Biochemist: This site on a heavy metal transporter from Leptotrichiaceae mixes acidic side chains with a tyrosine, a proline and a few aliphatic residues. How does a nanobody grip a surface whose carboxylates are so comfortable in water?

The target is MKKIVGIEGMSCSHCAKKVEDAFYELPETENVKVNLDDKNAEIEFSSDIDDKIISDLIKSAGYTVTCIKNA

The starting nanobody is EVQLVESGGGLVQTGGSLRLSCTASGSISSFLHMGWYRQVPGTQYELVAGIGRRGLLRYEDSVKGRFTISRDNAKNTLYLQMNSLKPEDTGMYYCAGLRRGGRGKSWGQGTQVTVSS

Backbone model:
């Protein structure tokens, strides 16, 4: 299952790496693609995951989720 | 390629404990995350417990407070301590992990856990 997560605050490739690493802390994460120019990330999950868990995860990494949509 | 081998399953009475081990043929620090999954008869695989590279812990609600996942990087071993076991915990337990650049998760062969009433 794929989600597209809008993320504000990513200004460089180092920020993208931090976001990528944050998502990989979740055992449901199978793949992560961070798009700096589009200010989002595309995540493939092995099972459904609560959007609140995603929002809290990204906030703890120092960024803000702007939207979450199913692809 | 890293192989995962589970051990520690068996038959145990309700209320009993078991400790599952998952030994890797290579470094487990190369995994982005690892976890224990189970399949009970007539169900799909479900995550029982997971641990991220930096130590984020995730537990299925039904096992919280009873099961503990841990790892020992020096021994290349992932553990699942299962306490207060119930008949509904019966199933085949699998160790699995995702490595950067891998084609999906690496899976062990499974170890059977049977909890009698």
């Amino acid at each position: 299952m794929k989600k597209i997560v809008g993320i504000e605050g990513m200004s460089c490739s180092h920020c993208a790496k931090k976001v990528e690493d944050a998502f990989y802390e979740l055992p449901e994460t199978e793949n992560v693609k961070v798009n700096l120019d589009d200010k989002n990330a595309e995540i493939e999950f092995s099972s459904d995951i609560d959007d609140k868990i995603i929002s809290d995860l990204i906030k703890s990494a120092g960024y803000t989720v702007t939207c979450i949509k199913n692809a | 390629e890293v192989q995962l081998v589970e051990s520690g399953g068996g038959l145990v009475q309700t209320g009993g404990s078991l400790r599952l081990s998952c030994t890797a043929s290579g470094s487990i620090s190369s995994f982005l995350h690892m976890g224990w999954y189970r399949q009970v008869p007539g169900t799909q695989y479900e995550l029982v417990a997971g641990i991220g590279r930096r130590g984020l812990l995730r537990y299925e609600d039904s096992v919280k407070g009873r099961f503990t996942i841990s790892r020992d990087n020096a021994k290349n071993t992932l553990y699942l301590q299962m306490n207060s076991l119930k008949p509904e915990d019966t199933g085949m337990y699998y160790c699995a992990g995702l490595r950067r650049g891998g084609r999906g998760k690496s899976w062990g062969q499974g170890t059977q856990v049977t909890v009698s009433s």

Structural biologist: All the structures and outcomes here are computed predictions, not measurements. Numbering is sequential along each chain, with no antibody scheme. Substitutions are always in the binder, and each design builds on the best so far, the incumbent.

Biochemist: Binder L32 rests against target Y24, and binder K105 pairs with target E30. Does L32H/K105R make a better or a worse binder?

Structural biologist: A far better one, as predicted, and it becomes the incumbent. H32 keeps the tyrosine contact, while R105 keeps the salt bridge and adds a hydrogen bond to target P27's backbone. Binder G55 gains a backbone bond to target E25, and binder R100 loses its charged contacts. The added bonds may help, but neither substitution is isolated.

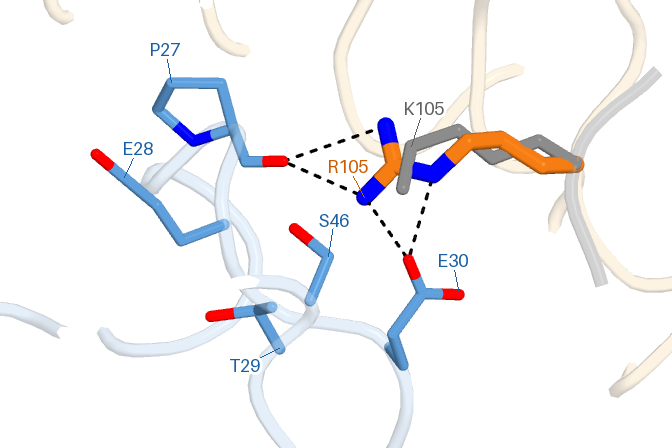
K105R near target P27 and E30, with the old side chain gray, the new one orange and target residues blue. Dashes in these pictures mark polar contacts in a single prediction; only those that persist from model to model count as bonds in the text.

Biochemist: Binder H32 touches target Y24, and R58 meets target P27 and E28. Does H32A/R58I reduce binding?

Structural biologist: Yes, predicted binding falls sharply. Both ring contacts survive, but isoleucine cannot form the salt bridge to target E28. That loss, or alanine's smaller surface, probably matters.

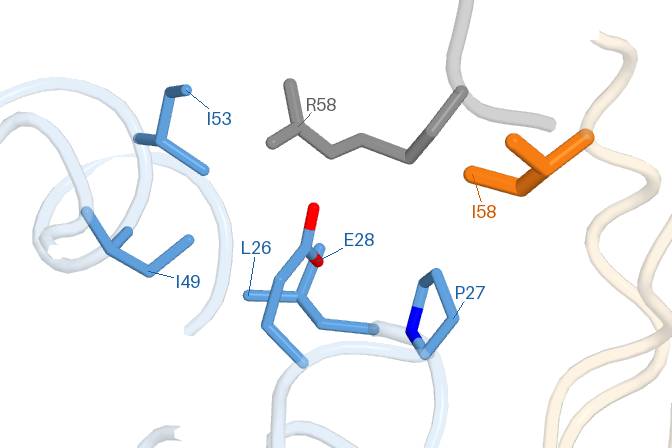
R58I beside target P27 and E28.

Biochemist: Binder R54 lies against target E25, while R100 has no steady partner. Up, down or flat for R54L/R100E?

Structural biologist: Up in the prediction, so both carry forward. L54 keeps its backbone bond to target E25 and also touches target D21. Leucine may suit the carbon stems of those acids.

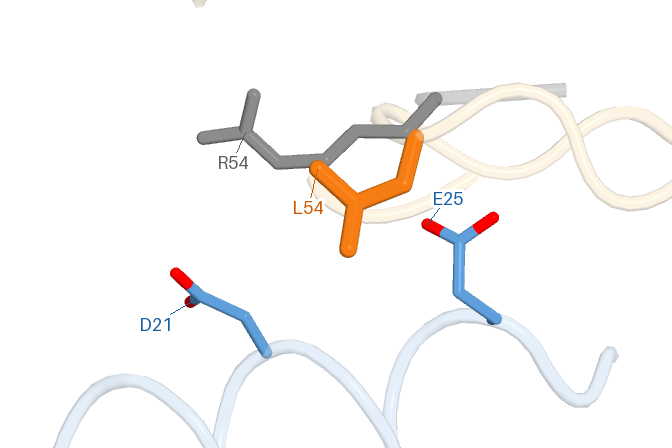
R54L beside target D21 and E25.

Biochemist: Binder R53 and L54 both bond to target E25 through their backbones. Could R53N/L54E give a tighter hold?

Structural biologist: No, a looser modelled hold. Those bonds persist, but the contact with target D21 goes. A glutamate among acids plausibly brings repulsion.

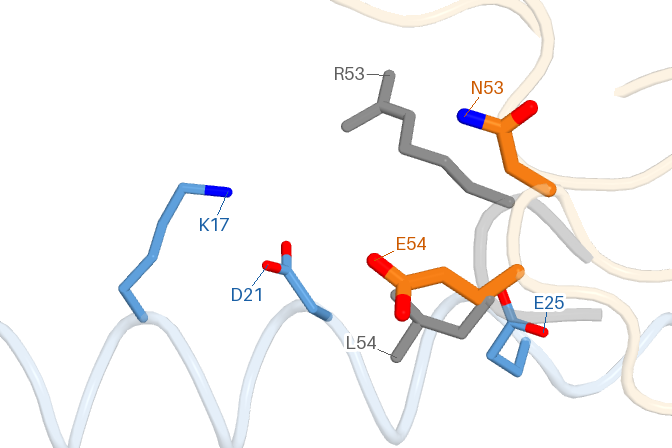
R53N/L54E near target K17, D21 and E25.

Biochemist: Binder L54 touches target D21 and E25, and R105 engages target P27 and E30. How would L54R/R105K fare?

Structural biologist: Likely worse than the incumbent. K105 keeps both partners and adds a bond to target S46, while R54 loses target D21. The earlier gains seem to owe something to one or both reverted positions.

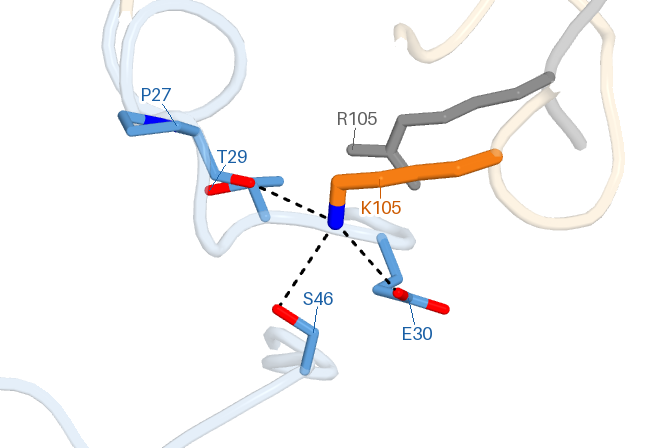
R105K near target P27, E30 and S46.

Biochemist: With binder H32 against target Y24 and R105 paired with target E30, is H32Y/R105K better or worse?

Structural biologist: Worse, by prediction. Y32 still meets the tyrosine, but K105 lacks the salt bridge here. Lysine makes it in other designs, so the bulkier ring may share the blame.

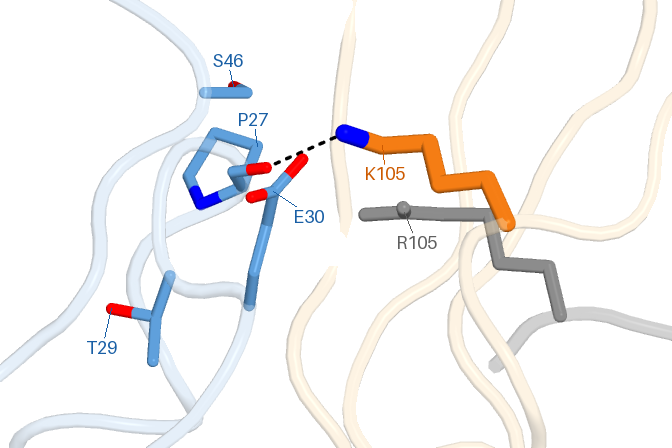
R105K near target P27, T29 and E30.

Biochemist: Binder G52 grazes target E25, and L98 leans on target Y24. Does G52S/L98T reduce binding?

Structural biologist: Yes, greatly in the prediction, which yields no reliable arrangement. Serine may crowd a tight spot, or threonine may cover the tyrosine poorly.

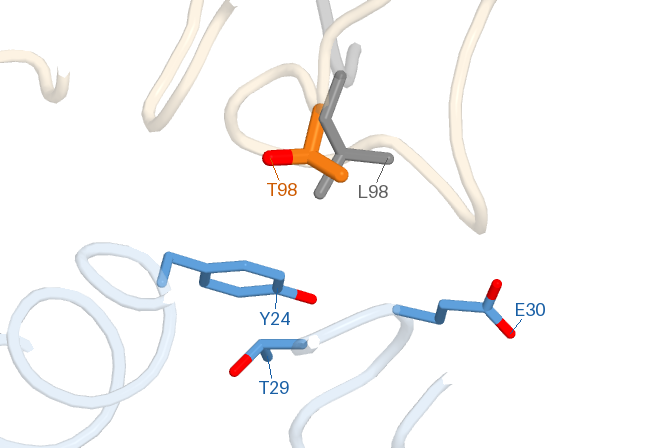
L98T near target Y24, T29 and E30.

Biochemist: Back to binder R53 and L54, whose backbones hold target E25. Up, down or flat for R53M/L54T?

Structural biologist: Far down, as computed, with too uncertain a placement to read contacts. Losing positive charge or adding a beta-branched residue might unsettle this CDR2 loop's fit.

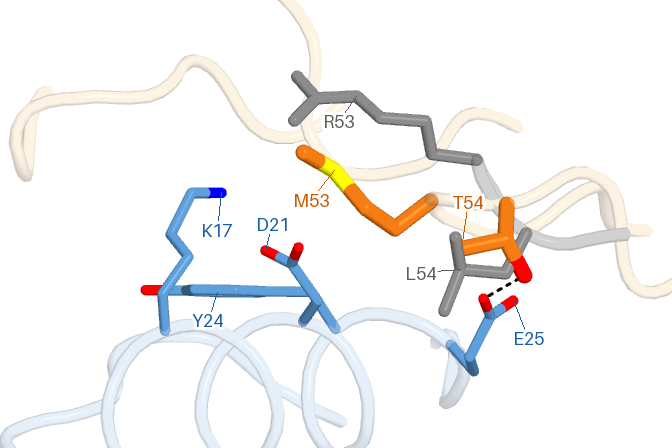
R53M/L54T near target D21, Y24 and E25.

Biochemist: Binder G55, like R53, offers its backbone to target E25. Could R53N/G55K tighten the hold?

Structural biologist: No, the expected hold is much looser. Both backbone bonds remain, so the contacts explain little. Glycine may permit a turn that strains other residues.

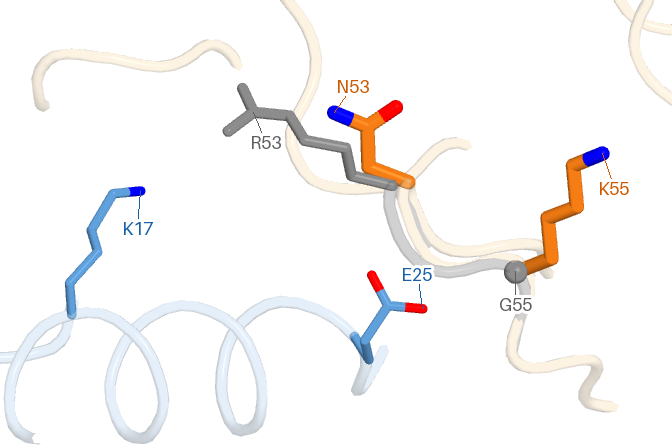
R53N/G55K near target K17 and E25.

Biochemist: Binder R53 also sits near the like charge of target K17, while R105 engages target P27 and E30. How would R53K/R105S fare?

Structural biologist: Likely far worse. K53 keeps its backbone bond, but S105 loses both partners, presumably for lack of reach. Binder R58 also slips off target P27, and binder L98 off target Y24.

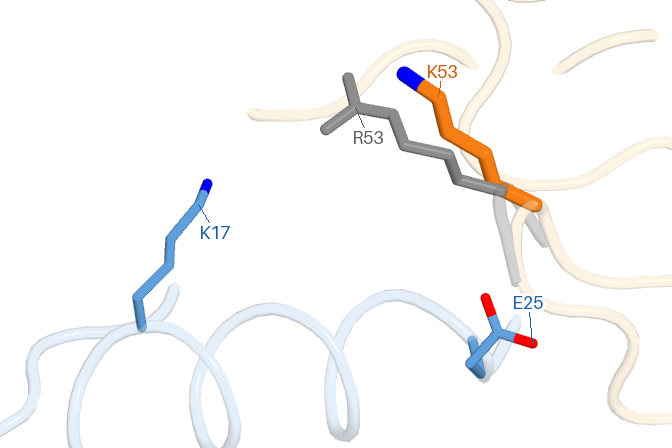
R53K near target K17 and E25.

Biochemist: Binder H32 touches target Y24, and H33 lies against target E25 and P27. Better or worse with H32F/H33L?

Structural biologist: Predicted to be far worse, with no dependable binding geometry. These CDR1 positions may need histidine's shape or polarity, though I cannot separate the two substitutions.

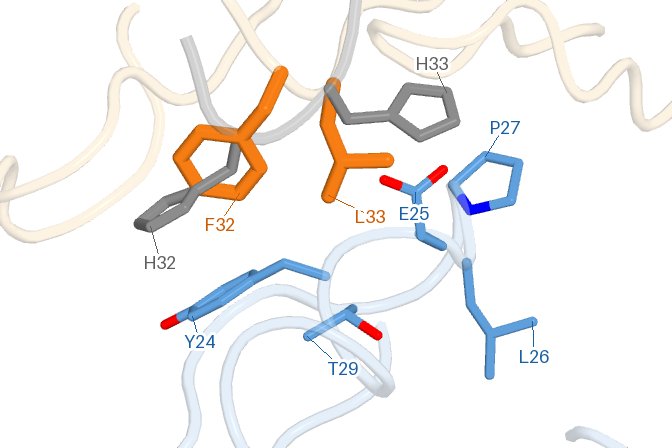
H32F/H33L near target Y24, E25 and P27.

Biochemist: Binder L56 flanks target E25, and R58 pairs with target E28. Does L56N/R58S reduce binding?

Structural biologist: Yes, modelled binding drops. N56 adds a hydrogen bond to target E25, but S58 loses the salt bridge. The new bond apparently cannot repay what is lost.

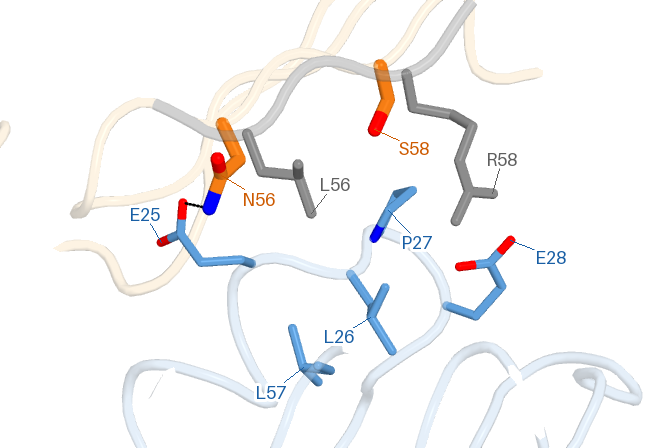
L56N/R58S near target E25, P27 and E28.

Biochemist: In CDR3, binder R99 has no lasting contact, and G102 just brushes target N31. Up, down or flat for R99L/G102E?

Structural biologist: Up, as predicted, giving a new incumbent. L99 has no steady partner, and E102 only skims target E30. Binder H33 regains bonds to the backbone of target L26 and T29, R53 leaves target K17, and L54 leaves target D21. The benefit may be indirect.

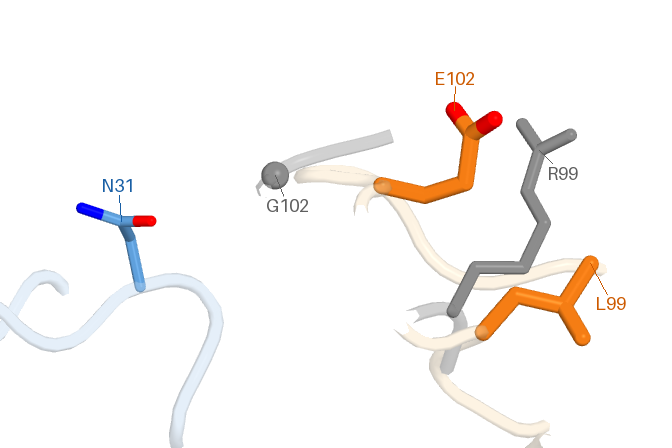
R99L/G102E with target N31.

Biochemist: Binder G55 and L56 both make backbone bonds to target E25. Could G55F/L56V tighten the hold?

Structural biologist: No, the computed hold is far looser. The contacts are unchanged and offer no explanation, though replacing that glycine may again strain the turn.

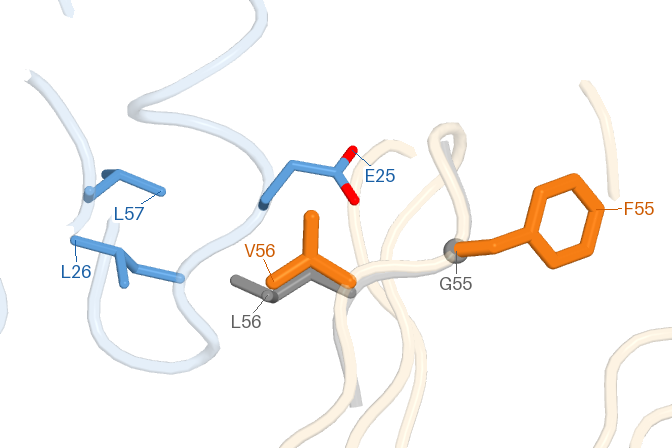
G55F/L56V near target E25, L26 and L57.

Biochemist: Binder H32 meets target Y24, and G52 lightly contacts target E25. How would H32I/G52N fare?

Structural biologist: Likely far worse, with no trustworthy pose. Crowding at the glycine's position is plausible, as is a cost for losing histidine.

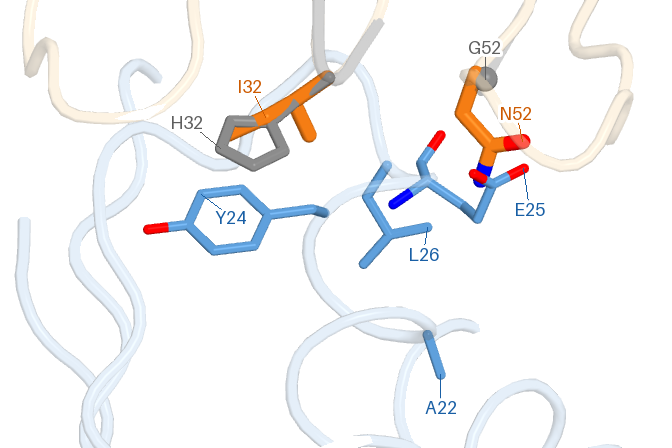
H32I/G52N overlaid on the incumbent's pose, near target Y24 and E25.

Biochemist: Binder R53 and L54 still hold target E25. Better or worse with R53K/L54W?

Structural biologist: Worse in the prediction. The same contacts persist, leaving the cause unclear, and tryptophan's extra bulk finds no new partner.

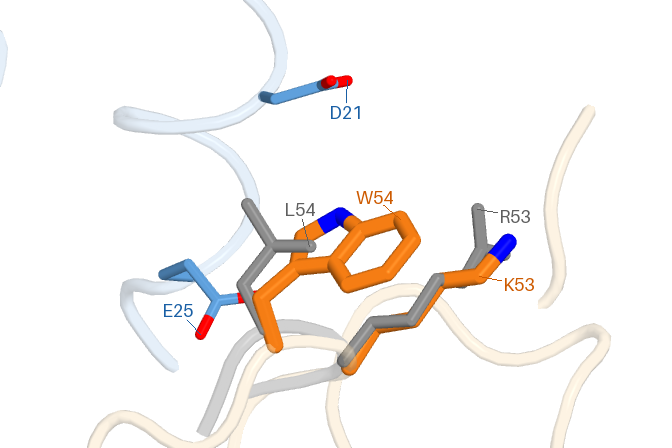
R53K/L54W beside target D21 and E25.

Biochemist: Binder H32 touches target Y24, and H33 bonds to the backbone of target L26 and T29. Does H32L/H33S reduce binding?

Structural biologist: Yes, predicted binding falls steeply. L32 retains the tyrosine contact, but S33 loses both bonds and hardly reaches the target. Serine is probably too short, although the leucine may also cost something.

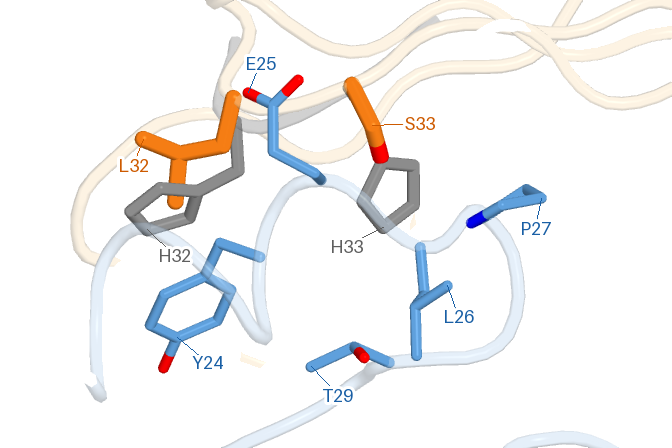
H32L/H33S near target Y24, L26 and T29.

Biochemist: Binder G52 skims target E25, while R103 rests on target N31 and pairs with target E44. Up, down or flat for G52Y/R103P?

Structural biologist: Far down, as modelled, and the complex is too uncertain to interpret. Tyrosine may not fit, while proline cannot make the salt bridge and may distort CDR3.

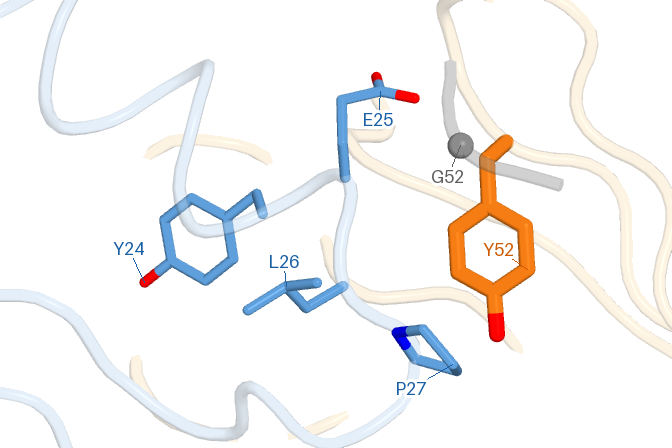
G52Y near target Y24, E25 and P27.

Biochemist: Which design is best overall?

Structural biologist: The one carrying L32H/R54L/R99L/R100E/G102E/K105R, predicted to bind far better than the start, with a confidently modelled interface.

Its sequence is EVQLVESGGGLVQTGGSLRLSCTASGSISSFHHMGWYRQVPGTQYELVAGIGRLGLLRYEDSVKGRFTISRDNAKNTLYLQMNSLKPEDTGMYYCAGLLEGERGRSWGQGTQVTVSS

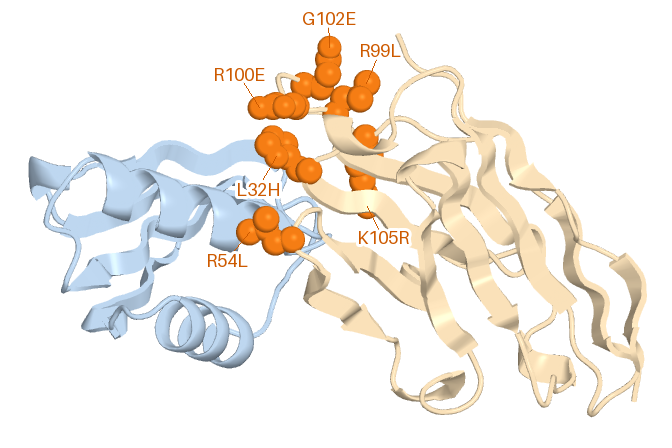
The final complex, with the target pale blue, the binder pale orange and side chains that differ from the start as orange spheres.

Biochemist: So what does this target want from a binder?

Structural biologist: The predictions favor a CDR2 loop that cradles target E25 with backbone hydrogen bonds from binder positions 53 through 56, with arginine at 53, leucines at 54 and 56, and glycines at 52 and 55. They favor binder H32 and L98 against target Y24, binder H33 bonding to the backbone of target L26 and T29, and binder L47 against target P27. Long positive side chains suit particular acids: binder R58 pairs with target E28, and binder R103 with target E44. Arginine also appears preferable at binder 105, although it has no steady contact in the final model.

Positive charge is not favored everywhere, since the improvements remove three arginines and add two glutamates. Because substitutions come in pairs, individual preferences remain inferences, but the predictions argue against replacing those CDR2 glycines or either CDR1 histidine, shortening binder R58 or R105, or putting an acid next to target E25.